The starting design is a nanobody that sits against strands and neighbouring loops of its target, a secretion system apparatus protein from Burkholderiaceae, possibly a single domain of it. All structures and binding outcomes here are computer predictions, not measurements.

Target sequence: MDLQTQRRLEQFLRLSDLPSVRITPRMEFVVPPYRLYIEYLDERILLSLARQIEAPHRVVVLKSLLNRCQPARLQGVPLRAYVLRNHQVLSCSPAPESEVNHWIACYHTMRRLLDAHFGEN

Starting nanobody: QVQLVESGGGLVQAGGSLRLSCGASGTISRLHTMGWYRQASGKQRELVASISSYGETEYADSVKGRFTISRDNAKNTVYLQMNSLKPEDTAVYYCKAEEFSIWSDNDYWGQGTQVTVSS

A model of the two together, with the target as the first chain:
Amino acid sequence: MDLQTQRRLEQFLRLSDLPSVRITPRMEFVVPPYRLYIEYLDERILLSLARQIEAPHRVVVLKSLLNRCQPARLQGVPLRAYVLRNHQVLSCSPAPESEVNHWIACYHTMRRLLDAHFGEN
Amino acid sequence: QVQLVESGGGLVQAGGSLRLSCGASGTISRLHTMGWYRQASGKQRELVASISSYGETEYADSVKGRFTISRDNAKNTVYLQMNSLKPEDTAVYYCKAEEFSIWSDNDYWGQGTQVTVSS
Repeated sequence: MDLQTQRRLEQFLRLSDLPSVRITPRMEFVVPPYRLYIEYLDERILLSLARQIEAPHRVVVLKSLLNRCQPARLQGVPLRAYVLRNHQVLSCSPAPESEVNHWIACYHTMRRLLDAHFGEN
Repeated sequence: QVQLVESGGGLVQAGGSLRLSCGASGTISRLHTMGWYRQASGKQRELVASISSYGETEYADSVKGRFTISRDNAKNTVYLQMNSLKPEDTAVYYCKAEEFSIWSDNDYWGQGTQVTVSS
């Protein structure tokens, strides 16, 4: 990971109120009720946001997200939605040239989408 | 690795109360759901209560209104308050912790603590 990418990730963490940690190609953050994952591979960032699915809402959430997310666009970037071990996951991979503020916008939009689906205000 | 240590089991008369504790230690940052399961002699292990990292709970029908699960995330400890105990509650109680990550997941179990409710 080059120095510029490392500094951009440090800026993303700071501006997103995430802990200041050593930058690695795979990072995980607990931001209740979510888990945020940041991956760096092949000069691209992958942002993934996961939330445990509550039993009463399981069927409704899956149906609503599947209907919206295929094919989905988020801030001009493809959005993927899937379920993994009783967690709803949203992922996007901003273009390599995109600004840190775009990464932040993607993260906040994914968070708002998950909030809306689980009925949280 | 994650280690789970249960405490608080014992012998109690019907109608009595016990409080179980389960402390988690080790690489615990990925734990999300913790809970209690029980196994009576000759029966299958069954869910008693579970609690998510954000406080959402689930209970077996047989314990609703009598048992309360709670969690102290700062201590990485989950508690089971058991009130109005019945002989049918006699079992070994196991703590379970579920790990989640998009790259891997694991389940962890404690050694178990015996609860015996005498009539």

Numbering is sequential along each chain. In the binder's CDR3, Phe100 nestles among target Tyr37, Ala50, Leu84, Arg85 and His87, Trp103 covers the strands around target Arg26 and Glu39, and Asp105 pairs with target Arg85. CDR1 reaches target Glu28, Arg35, Gln52 and His87, while CDR2 lies by target Pro33 and Glu54. Every substitution is made in the binder, on the best design so far.

Is the Thr33Pro + Phe100Asn + Asp105Phe candidate predicted to lose or gain affinity? It loses affinity, and no reliable pose emerges. Thr33's hydrogen bond to target Gln52, Phe100's ring packing and Asp105's salt bridge all depend on groups now removed, so any of them could matter.

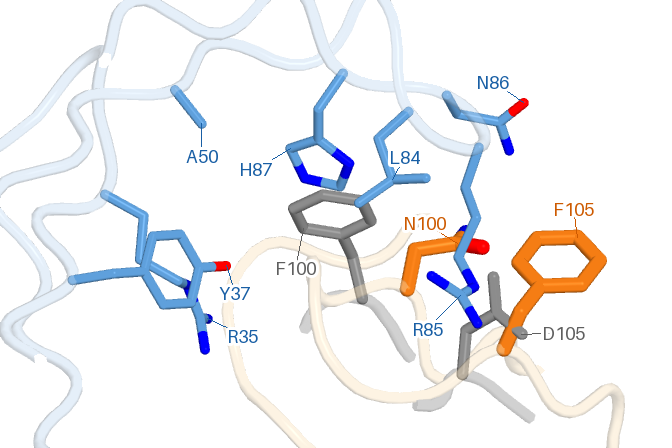
Phe100Asn and Asp105Phe near target Tyr37, Arg85 and His87, with old side chains gray, new ones orange and target residues blue. The close-ups each come from a single predicted structure, whose polar contacts are dashed; the description keeps to bonds found in a majority of the models.

Is the nanobody expected to bind better with Leu31Phe + Thr33Lys + Phe100Tyr? No, worse, and its placement is uncertain. Leu31 only grazes target Arg35 beforehand. Lysine may be too long to replace Thr33 at target Gln52, or tyrosine's hydroxyl may fit poorly at 100.

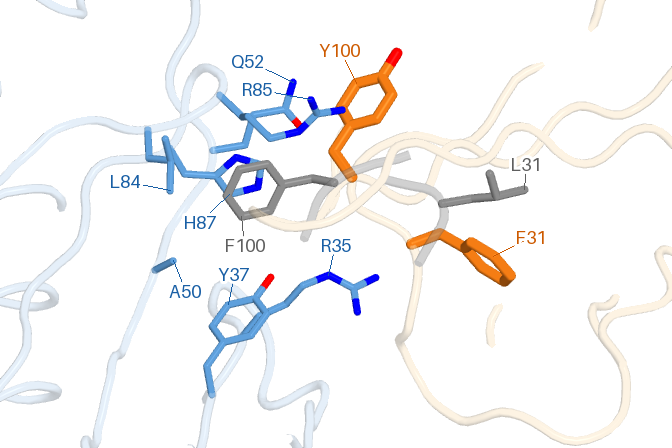
Phe100Tyr and Leu31Phe near target Arg35, Tyr37 and His87.

Does Tyr54Gln + Ser101Asp undermine the predicted binding of the best design so far? Yes, it does, leaving no dependable pose. Glutamine may miss the packing Tyr54 has with target Pro33 and Gln52, while aspartate adds charge where Ser101 brushes target Tyr37.

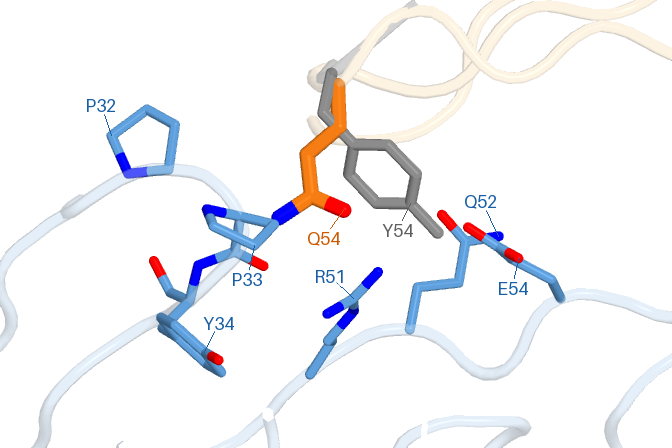
Tyr54Gln, laid onto the earlier pose, near target Pro33, Gln52 and Glu54.

Could Phe100Tyr + Ser101Thr cost the binder some of its modelled grip? Yes, the grip loosens, and the pose is unresolved. Both substitutions are modest, adding a hydroxyl and a methyl beside target Tyr37. Tyr100 again appears in a losing candidate, which casts suspicion on it without isolating it.

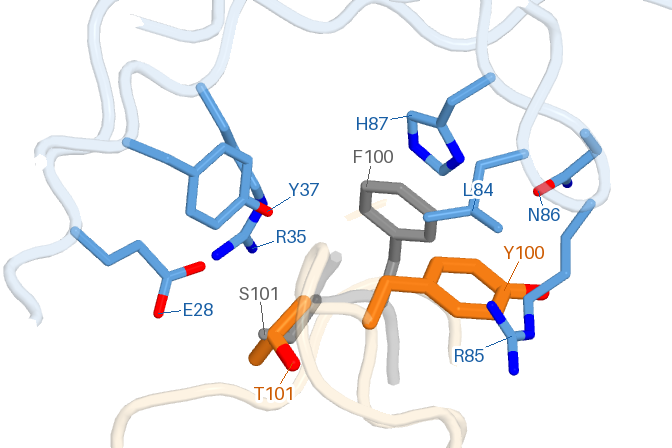
Phe100Tyr and Ser101Thr near target Tyr37, Leu84 and Arg85.

Does computed affinity fall or rise with Tyr54Thr + Phe100Ile? It falls, with no convincing placement. Two aromatic rings give way to smaller branched side chains, which may cover target Pro33 and the patch around target Tyr37 less well.

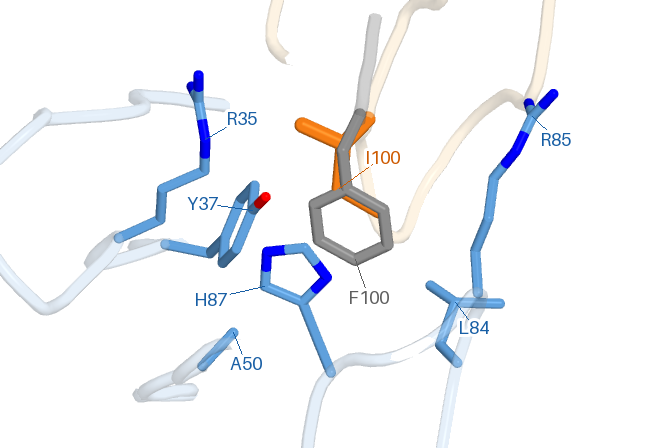
Phe100Ile near target Tyr37, Ala50 and Leu84.

Is predicted binding better with Tyr54Leu + Phe100Trp? Yes, better, and this becomes the best design so far. Leu54 keeps the packing on target Pro33 but lets go of Gln52. Trp100 packs on target Tyr37, Ala50 and His87 and adds a hydrogen bond to the Arg85 backbone, plausibly because tryptophan offers a ring NH that phenylalanine lacks. Binder Ser101 now leans on target Tyr37, although Ile102 leaves target Leu84.

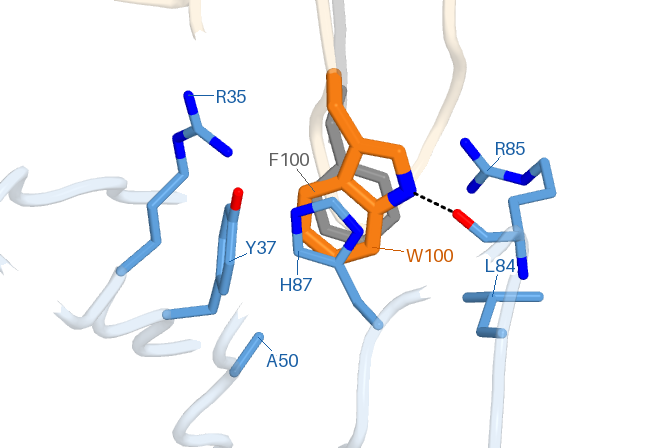
Phe100Trp near target Tyr37, Ala50, Arg85 and His87.

Does Ser29Asp + His32Tyr undermine the modelled binding? No, it keeps pace, and is not carried forward. Position 29 stays at the fringe. Tyr32 trades histidine's hydrogen bond to target Gln52 for packing on Gln52 and His87, and Trp100 gains contact with target Leu84, apparently an even exchange overall.

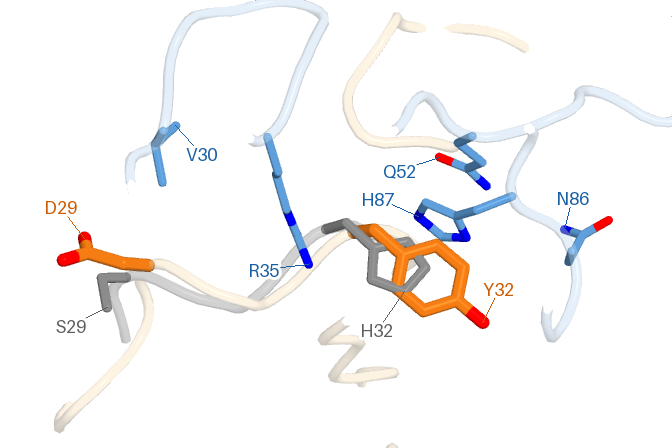
His32Tyr and Ser29Asp near target Val30, Arg35, Gln52 and His87.

Could Ser29Arg + Ser101Gln weaken the predicted grip? Yes, it loosens greatly, and no trustworthy pose remains. Ser29 hardly meets the target, whereas Ser101 rests on target Tyr37 and bonds through its backbone to Arg85. Glutamine may crowd that spot, or arginine may be repelled by target Arg35.

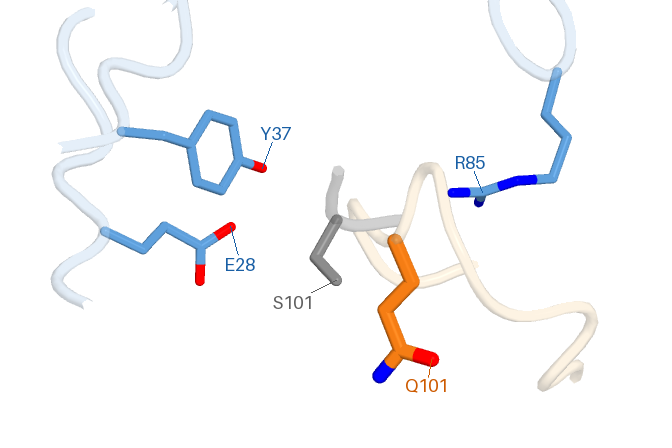
Ser101Gln, laid onto the earlier pose, near target Glu28, Tyr37 and Arg85.

Should we expect Glu56Ser + Ser104Gly + Asp105Ser to lose or gain affinity? It gains affinity and becomes the best design so far. Ser56 still touches target Glu54 but no longer sets one negative charge against another, a likely benefit. Gly104 retains the backbone bond to target Arg85, and Ser105 replaces the salt bridge there with a hydrogen bond. Trp100 adds a bond to the target's Leu84 backbone, while Arg30 loses its backbone bond to target Arg35.

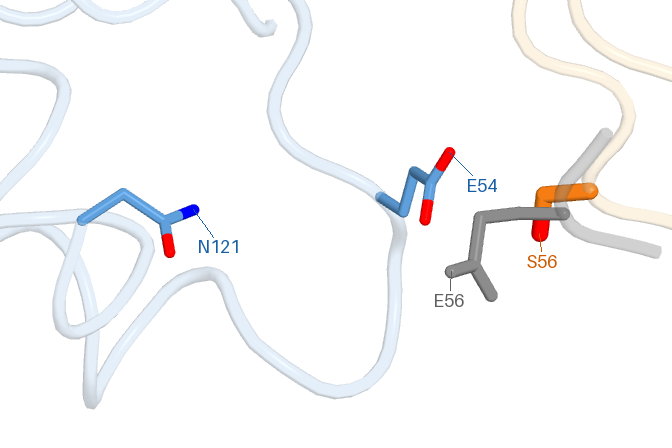
Glu56Ser near target Glu54 and Asn121.

Does the nanobody bind better, by prediction, with Arg30Tyr + Thr33Asn? Yes, better, so both substitutions are carried forward. Arg30's salt bridge to target Glu28 gives way to Tyr30 packing on target Arg35 and His87 and hydrogen-bonding to the latter. Tyrosine may suit this spot because a flat ring can lie against both side chains. Asn33 preserves the bond to target Gln52, and Ser29 picks up one to target Glu28.

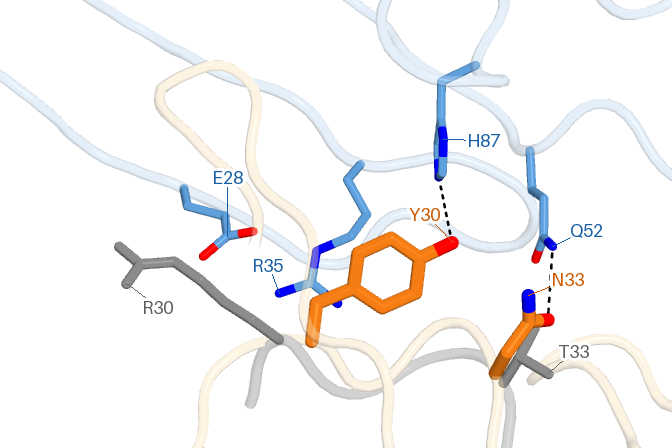
Arg30Tyr and Thr33Asn near target Glu28, Arg35, Gln52 and His87.

Does Tyr30Arg + Trp100Phe undermine the computed binding of the best design so far? Yes, it undermines it. Arg30 recovers its salt bridge to target Glu28 but gives up tyrosine's hold on His87. Phe100 packs on the same residues as tryptophan, yet loses the hydrogen bonds to target His87 and the Leu84 and Arg85 backbone, suggesting that packing alone does less here.

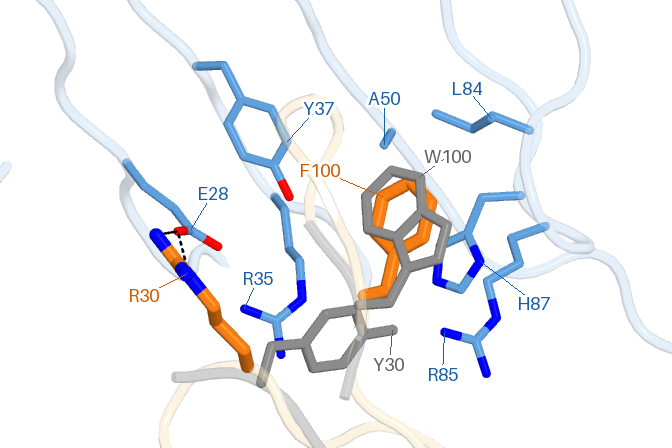
Trp100Phe and Tyr30Arg near target Glu28, Leu84, Arg85 and His87.

Could His32Tyr + Trp100Phe cost some of the expected grip? Yes, the grip loosens. Position 100 again forfeits its hydrogen bonds. Tyr32 leaves target Gln52 and His87 and merely skims Arg35, while Tyr30 loses its bond to His87. Since His32Tyr appeared earlier in a candidate that held level, losing tryptophan is the likelier cause.

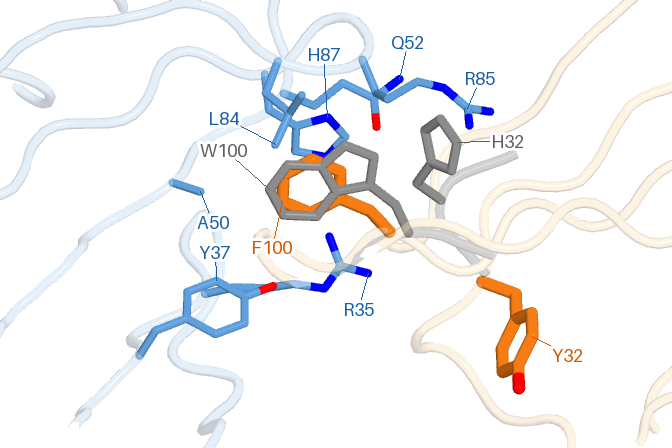
Trp100Phe and His32Tyr near target Arg35, Gln52 and His87.

Is affinity predicted to drop or climb with Trp103Met + Gly104Tyr? It drops sharply, and the binder finds no clear position. Methionine cannot reproduce Trp103's broad ring against target Arg26 and Tyr37 or its hydrogen bond to Glu39. Tyrosine may also disturb the backbone where Gly104 meets target Arg85.

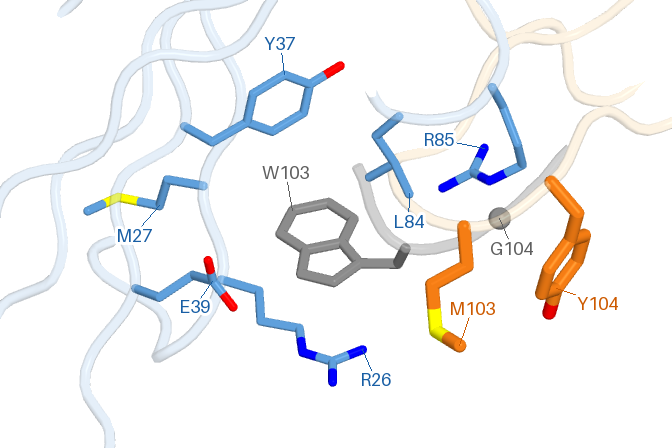
Trp103Met and Gly104Tyr, laid onto the earlier pose, near target Arg26, Tyr37, Glu39 and Arg85.

Is modelled binding better with Ser29Asn + Glu58Gln? No, about the same, so neither is kept. Asn29 maintains serine's hydrogen bond to target Glu28. Gln58 loses the salt bridge between binder Glu58 and target Arg58, which suggests that pairing contributes little.

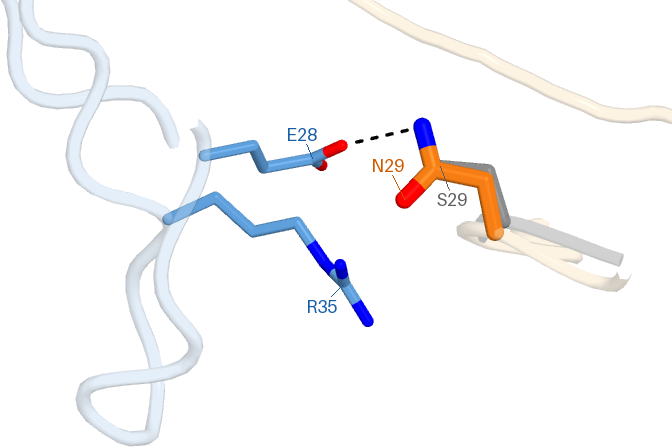
Ser29Asn near target Glu28 and Arg35.

Does Ser29Leu + Gly104Ala undermine the predicted binding? No, it keeps pace, and the best design so far stands. Ala104 keeps the backbone bond to target Arg85. Leu29 loses the bond to target Glu28, and Tyr30 comes away from Arg35 and His87. New contacts may compensate, with Leu31 reaching target Val30 and Arg35, and Trp100 also reaching Arg35.

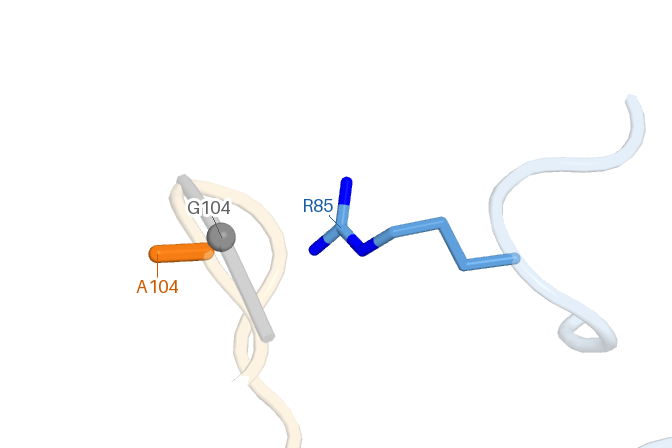
Gly104Ala beside target Arg85.

Could Trp100Leu + Trp103Glu loosen the computed grip? Yes, severely, and no credible pose is found. Both tryptophans go at once. Leucine has no side-chain donor for the target backbone at Leu84 and Arg85, and glutamate probably puts a negative charge beside target Glu39.

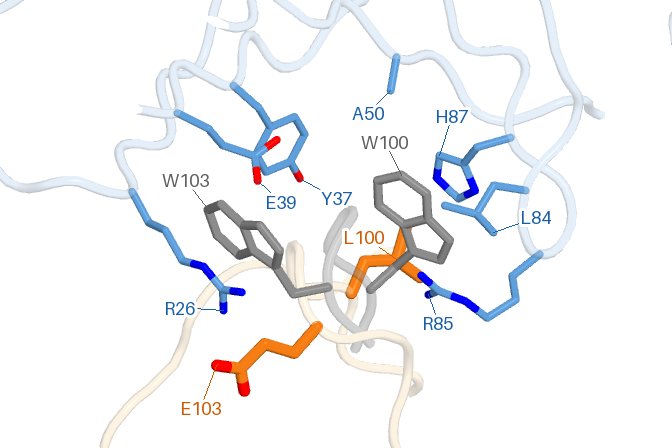
Trp100Leu and Trp103Glu, laid onto the earlier pose, near target Tyr37, Glu39, Arg85 and His87.

Is the Ser52Lys + Trp103Gln + Gly104Glu candidate expected to lose or gain affinity? It loses a great deal, with its placement in doubt. Binder Ser52's short hydrogen-bonding link to target Glu54 is swapped for a long side chain, and position 104 grows beside target Arg85. Removing Trp103's ring from target Arg26 and Tyr37 again accompanies a steep fall, though it is never changed alone.

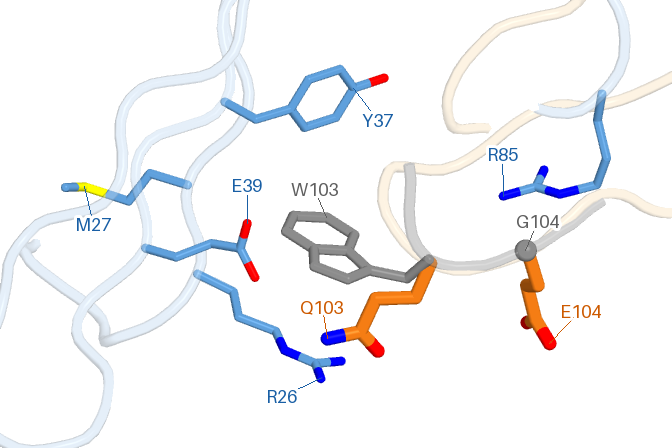
Trp103Gln and Gly104Glu, laid onto the earlier pose, near target Arg26, Tyr37, Glu39 and Arg85.

The best design overall carries Arg30Tyr + Thr33Asn + Tyr54Leu + Glu56Ser + Phe100Trp + Ser104Gly + Asp105Ser. It is predicted to bind far better than the start, with moderate confidence in its interface.

Final nanobody: QVQLVESGGGLVQAGGSLRLSCGASGTISYLHNMGWYRQASGKQRELVASISSLGSTEYADSVKGRFTISRDNAKNTVYLQMNSLKPEDTAVYYCKAEEWSIWGSNDYWGQGTQVTVSS

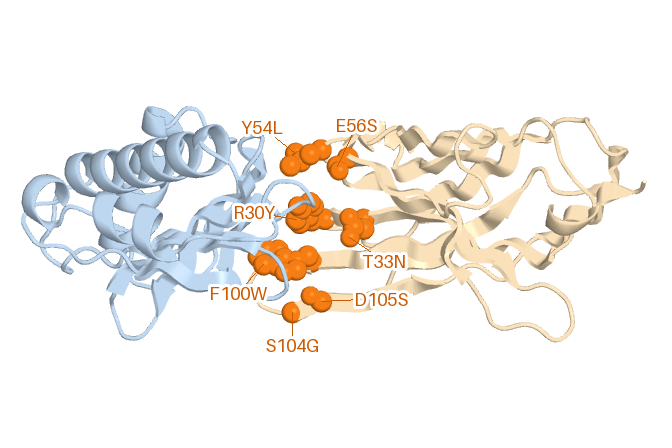
The final complex, with the target pale blue, the binder pale orange and side chains that differ from the start as orange spheres.

Because the substitutions come in groups, each position's role is an inference. The predictions favor two tryptophans in the binder's CDR3, both against target Tyr37. Trp100 combines packing with hydrogen bonds to the target's Leu84 and Arg85 backbone and His87, and Trp103 covers target Arg26 while bonding to Glu39. Small residues at 101, 104 and 105 seem to let the loop hug target Arg85.

Around that core, the predictions favor tyrosine at binder position 30 against target Arg35 and His87, a compact hydrogen-bonding residue at 33 for target Gln52, leucine at 54 against target Pro33, and serines at 52 and 56 beside target Glu54. Position 29 accepts several side chains, and the salt bridges from 30, 58 and 105 appear dispensable. The things to avoid are replacing either tryptophan and, more tentatively, enlarging 101, adding bulk at 104 or facing target Glu39 or Glu54 with a negative charge.